# Minibinder design review: Shuttleworthia Prp

The target is the ribosomal processing cysteine protease Prp from Shuttleworthia.

Target sequence: MISVTVTKEKGEFRRLYLLGHAGYADTDDVVCAAVSALVLNTINAIETFTEDHFSIGEDPGQGMIDFQFEDTVSHDSHLLMETMILGIRKIIDSYGETYVSFNTQEV

Starting binder: SDDDAEVLEVFSEIMEELLEFMRENGSSPDAQEDLEDLKEDAEDEVEDLDDDDRDVMKNFLDSMFEAYSSIIRAMQ

Folding the sequences together gives this model.
């Protein structure tokens, strides 16, 4: 299972944390690839179209991505995060809750 | 905003079609050609967005469809 956690503070996105592997297939896991593509493409778009500051930690062996906004979240970053979340929910609807879990935390 | 809601609605439709395609046809011999057709349809759907949103969405879709092309390649 991939665990996806989005953290908000006063309605503003703060952190995106992924951990684990979907377990859909032993090799070339299409669920892992779909989630990774969506998340990494979202981060790349934030970097390309905004001046927002963020940090990234990664551990491919654990399926870990730790993305944190450092300060202000622009409108474009907010929209990109919302599209990513909607895409993750669509992946869950497509493959089932066994492979991907999603939760939002308010701090 | 109404503009943000429009972007999310368009993206939702594109994602639903892409995921359905991957489940049903992603392993077929024609998958790469069919993915390109789906990309063209998705680009048409984003043309009516405001200029700034259209540019962001086109870039995002371009990267996403390239990633799915790589997934299909790995599956064959």
């Amino acid at each position: 299972m991939i665990s996806v956690t989005v953290t908000k503070e006063k309605g503003e996105f703060r952190r995106l944390y992924l951990l684990g592997h979907a377990g859909y297939a032993d090799t070339d896991d299409v669920v892992c690839a779909a989630v990774s593509a969506l998340v990494l493409n979202t981060i790349n778009a934030i970097e390309t179209f905004t001046e927002d500051h963020f940090s990234i930690g990664e551990d491919p062996g654990q399926g870990m991505i730790d993305f944190q906004f450092e300060d202000t979240v622009s409108h474009d970053s907010h929209l990109l995060m919302e599209t990513m979340i909607l895409g993750i929910r669509k992946i869950i609807d497509s493959y089932g809750e066994t492979y991907v879990s999603f939760n939002t935390q308010e701090v | 905003s109404d503009d943000d809601a429009e972007v999310l609605e368009v993206f939702s439709e594109i994602m639903e079609e892409l995921l359905e395609f991957m489940r049903e046809n992603g392993s077929s011999p024609d998958a790469q050609e069919d993915l390109e057709d789906l990309k063209e349809d998705a680009e048409d759907e984003v043309e009516d967005l405001d200029d700034d949103d259209r540019d962001v969405m086109k870039n995002f879709l371009d990267s996403m469809f390239e990633a799915y092309s790589s997934i299909i390649r790995a599956m064959q």

Every structure and binding effect described here is a computer prediction, not a measurement.

## Along the binder's first helix

The first variant combines the binder swaps L8I, E16A, L19I and A74V. Beforehand, L8 rests on target L79, E82 and T83, E16 forms a salt bridge with target K90, L19 covers target K90, I91 and S94, and A74 grazes target D28. The modelled interaction gets much weaker than that of the starting design, and the binder cannot be placed reliably. The lost charge or the β-branched side chains, which suit helices poorly, could be responsible.

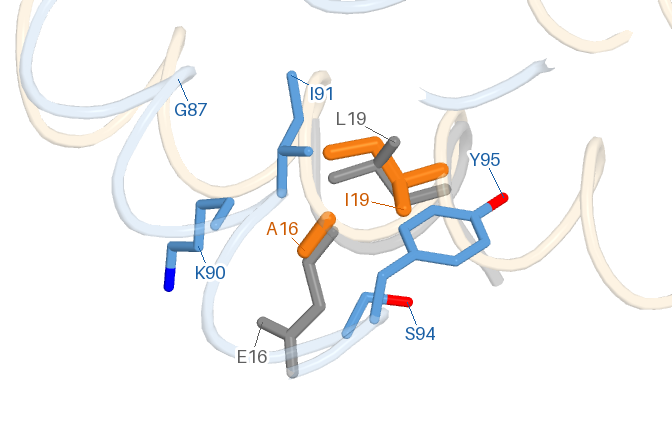
L19I and E16A near target G87, K90, I91, S94 and Y95, with old side chains gray, new ones orange and target residues blue. These views use one predicted model apiece and draw its polar contacts as dashes; the text follows the consensus of the predictions, so the two can differ.

F11S replaces a ring that lies against target T83 and L86. This is expected to hurt badly. No dependable binding arrangement emerges, suggesting that a small polar serine cannot replace the ring's hydrophobic bulk.

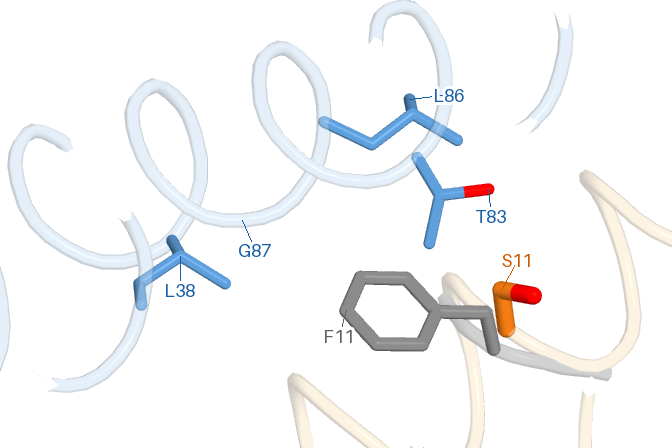
F11S beside target L38, T83, L86 and G87.

## Beside target A33 and L86

In the binder's third helix, I71V shortens a side chain resting on target A33. The modelled interaction weakens. Valine meets target V30 instead, binder F60 trades target L38 for L80, and binder S63 loses its backbone hydrogen bond with target N41. The missing carbon may let the helix settle differently.

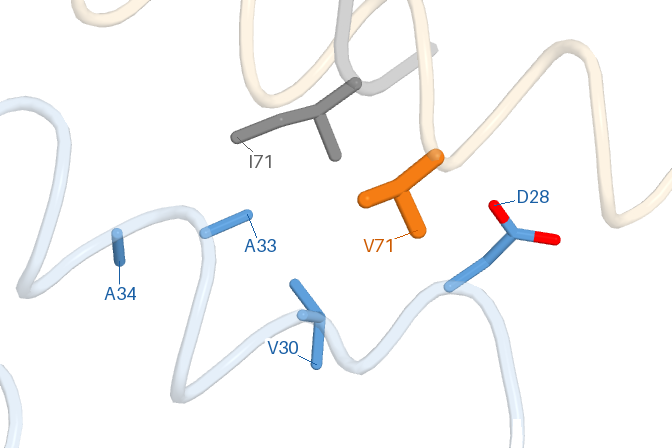
I71V with target D28, V30, A33 and A34.

S12T adds a methyl group to a serine that touches target L86 and hydrogen-bonds to target K90. The swap is expected to hurt. Threonine only brushes those residues, perhaps because its branch misdirects the hydroxyl. Elsewhere, binder V56 leaves target L80, while binder R23 gains a hydrogen bond to the backbone of target S94.

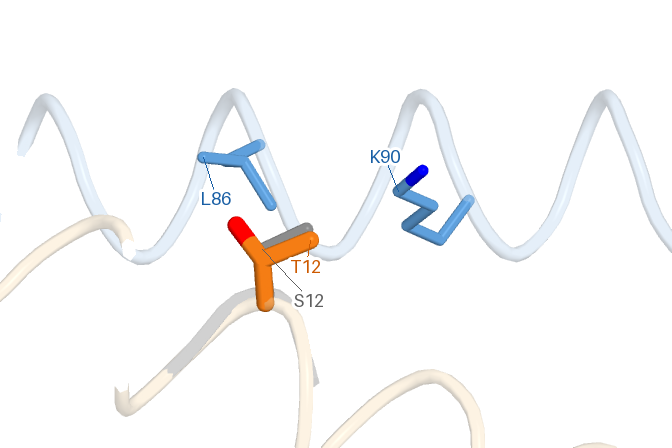
S12T next to target L86 and K90.

## Around target L38 and N41

N59S, F60L, M64Y and I71L come together. N59 lies on target F49, F60 on target L38, N41 and T42, and I71 on target A33, while M64 skims target L38 and N41. The result is a far weaker modelled interaction, with no trustworthy placement from which to single out a cause.

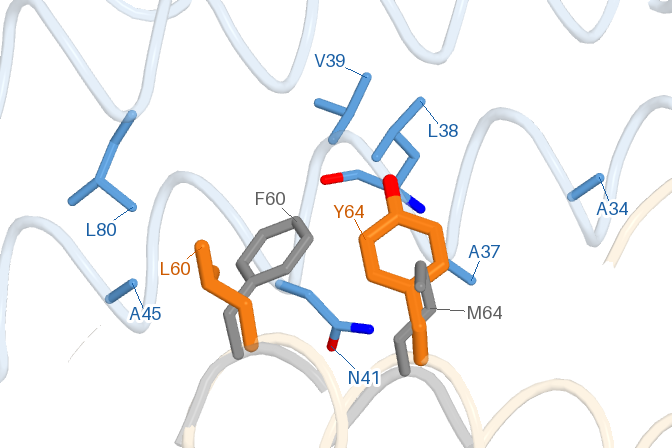
F60L and M64Y, laid onto the earlier design's pose, with target A34, A37, L38, V39, N41, A45 and L80.

Another variant joins F11Y, M22S and F60I. F11 sits against target T83 and L86, M22 just reaches target Y95, and F60 covers target L38, N41 and T42. Together they are expected to hurt severely, and the binder's position becomes uncertain. Altering two interface phenylalanines plausibly spoils the packing, though M22S may contribute.

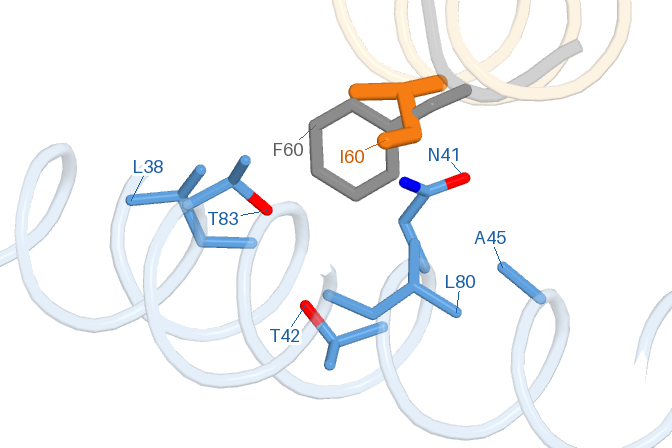
F60I among target L38, N41, T42, A45, L80 and T83.

M64L changes only the methionine that skims target L38 and N41. The modelled interaction gets stronger, making this the best design so far. Leucine lightly touches the same pair plus target A37. So small a change in contacts explains little, but a less flexible side chain may be easier to hold in place.

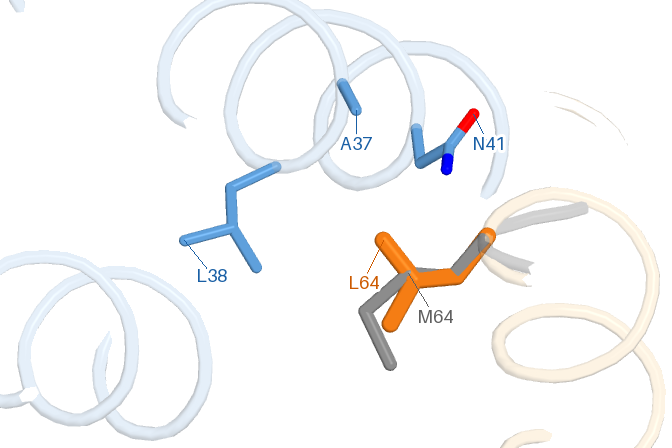
M64L facing target A37, L38 and N41.

## Around target F49

E16D, N59R and Y68F are added to the design carrying L64. E16 pairs with target K90, N59 leans on target F49, and Y68 meets target A34. The combination is expected to help, and all three swaps carry forward. D16 keeps the salt bridge and also nestles against K90, while R59 and F68 keep their partners. Closer packing or removal of the tyrosine hydroxyl might matter, but no swap can be credited individually.

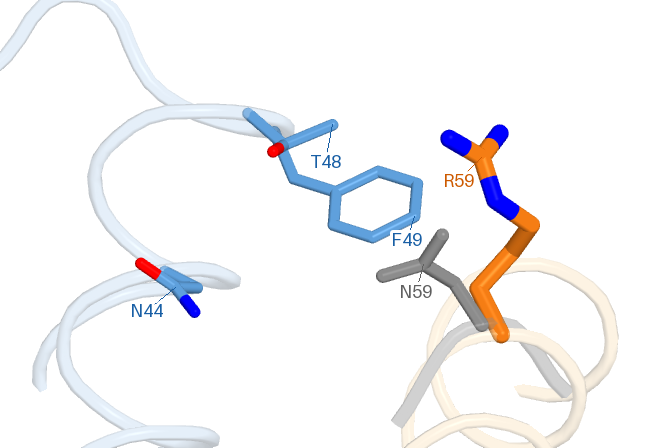
N59R near target N44, T48 and F49.

V56L lengthens a side chain that rests on target F49. The modelled interaction strengthens, and L56 joins the best design so far. It reaches target D76 and L80 as well as F49, although binder L8 loses target L79. Leucine probably fills this largely hydrophobic space better, and it also suits a helix better than valine.

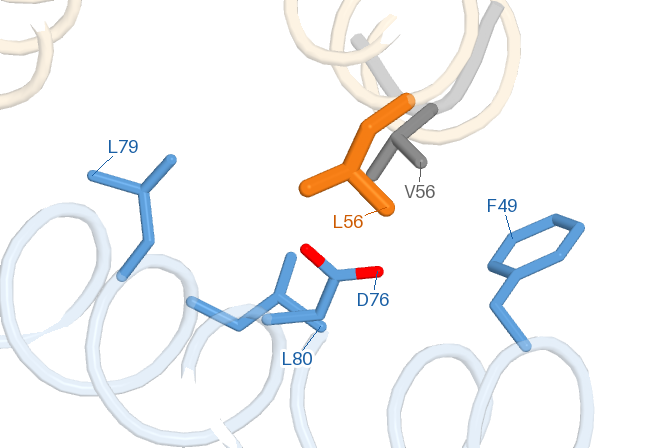
V56L with target F49, D76, L79 and L80.

## The binder's second helix

D34K reverses the charge of a residue with no lasting target contact. The modelled interaction is essentially unchanged, and the swap is not kept. Binder F11 regains contact with target L86, but the lysine finds no steady partner, which likely explains why its charge matters little.

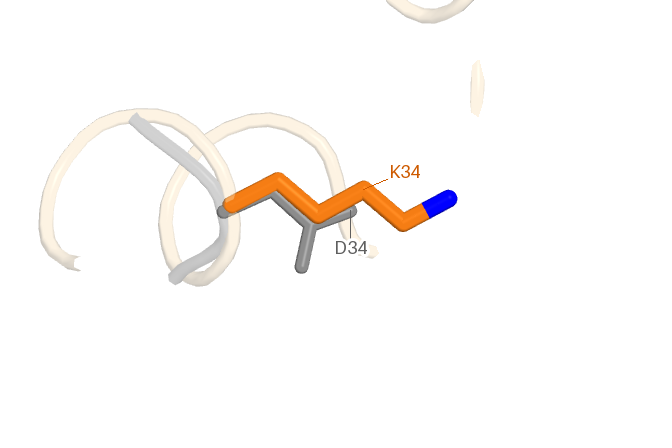
D34K, with no target residue close enough to draw.

## The third helix against target A37 to T42

F60T removes a ring that now lies on target N41, T42 and L80. It is expected to hurt. Threonine scarcely reaches N41 and L80, and added packing between binder S63 and target N41 apparently cannot replace the broad aromatic surface.

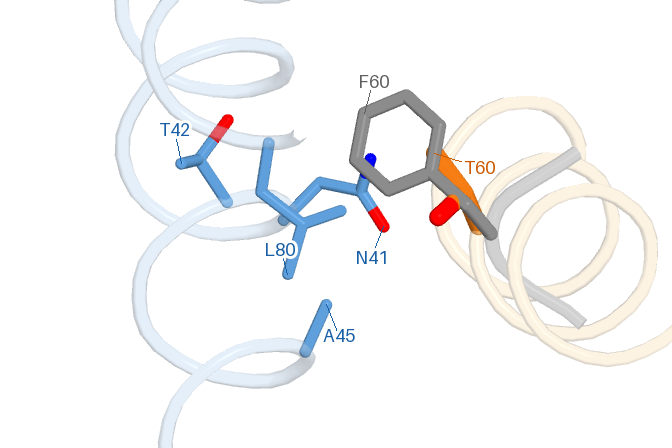
F60T beside target N41, T42, A45 and L80.

L64A trims a leucine that, in the best design so far, sits against target A37 and L38. The modelled interaction becomes much weaker. Alanine merely grazes target N41, and the loss comes despite binder L8 and F11 picking up target L79 and L86, respectively. A methyl group probably leaves a gap that leucine fills.

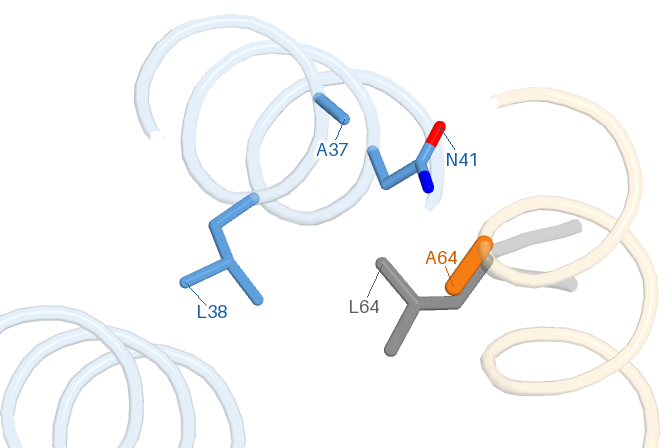
L64A opposite target A37, L38 and N41.

## Around target K90 and elsewhere

S12Q replaces the serine that touches target L86 and hydrogen-bonds to target K90. It is expected to make little difference, so serine stays. Glutamine preserves both contacts and also lies along K90. Since threonine loses that hydrogen bond, keeping it may matter more than side-chain size.

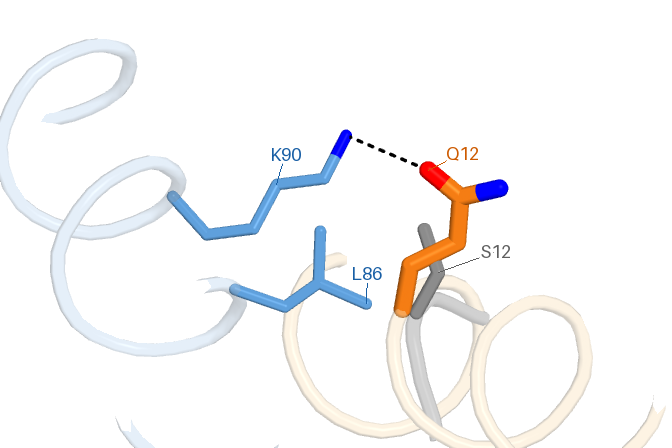
S12Q with target L86 and K90.

The next variant carries M15V, R59V, S63N and A67W. M15 contacts target L38, G87 and K90, and R59 contacts target F49. S63 brushes target N41, and A67 brushes target A37 and N41. Overall, the modelled interaction gets weaker. V15 retains only K90, V59 stays on F49, N63 skims target N41 and N44, and W67 rests on target A37 and L40. Binder L19 and L56 lose target S94 and D76, respectively. The lost packing may outweigh what tryptophan adds, but the effects cannot be separated.

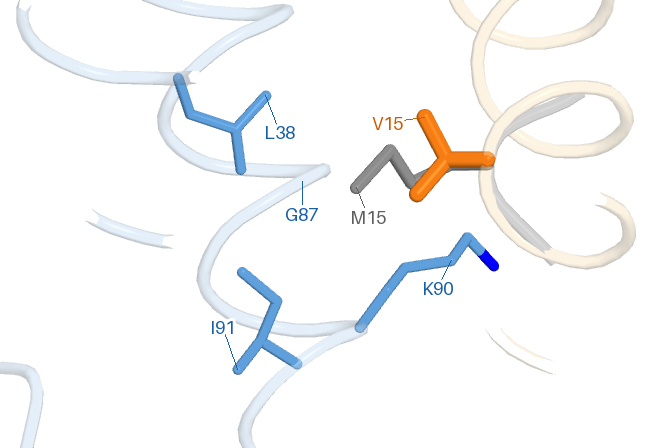
M15V near target L38, G87, K90 and I91.

L19V is tried with D34K, D53Y and S70A. L19 covers target K90, I91 and S94, D53 lightly touches target H75 and L79, and D34 and S70 have no steady target partner. The modelled interaction stays about level, and none of these swaps is kept. V19 gives up S94, Y53 settles on H75 and L79, and binder L64 loses target A37. Gains and losses may cancel.

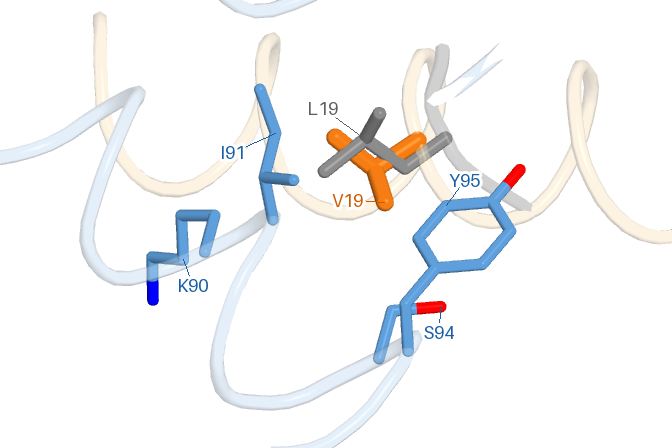
L19V beside target K90, I91, S94 and Y95.

E17D, L19T, D44E and I72V form another variant. Of the old residues, only L19 consistently touches the target, at K90, I91 and S94. The set is expected to help and is kept. T19 holds K90 and I91, while the other three still lack steady target contacts. Binder F11, R23 and M57 gain packing on target L86, S94 and T83, respectively. The helices may seat slightly differently, though the contacts do not reveal which swap is responsible.

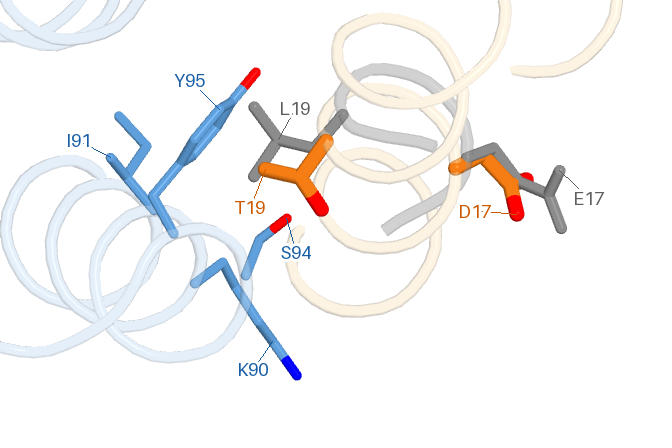
L19T and E17D with target K90, I91, S94 and Y95.

## The whole interface

The best design overall carries E16D, E17D, L19T, D44E, V56L, N59R, M64L, Y68F and I72V. Its modelled interaction is much stronger than that of the starting binder.

Final binder: SDDDAEVLEVFSEIMDDLTEFMRENGSSPDAQEDLEDLKEDAEEEVEDLDDDDRDLMKRFLDSLFEAFSSIVRAMQ

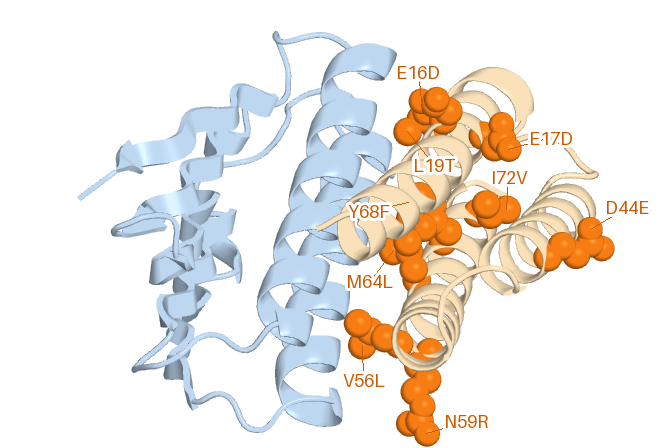
The final complex, with the target pale blue, the binder pale orange and side chains that differ from the start as orange spheres.

The predictions favor a largely hydrophobic face built from the binder's first and third helices. Single swaps support phenylalanine at binder position 11 against target T83 and L86, and at 60 against target N41, T42 and L80. They also support leucine at 56 beside target F49 and L80, leucine at 64 against target A37 and L38, and isoleucine at 71 on target A33.

Around target K90, the favored design offers a hydrogen-bonding serine at binder position 12, where glutamine does about as well. It also has methionine at 15, an acidic residue at 16 and threonine at 19, although the evidence for these comes only from combined swaps. Binder D4 and R23 supply hydrogen bonds to target H75 and S94, respectively, but no variant tests them.

The predictions argue against shrinking the side chains at binder positions 11, 60, 64 and 71, and against threonine at 12. Extra contacts alone do not guarantee a stronger modelled interaction, so the better prospect is to fill nearby space while preserving this hydrophobic face and the polar contacts to target K90.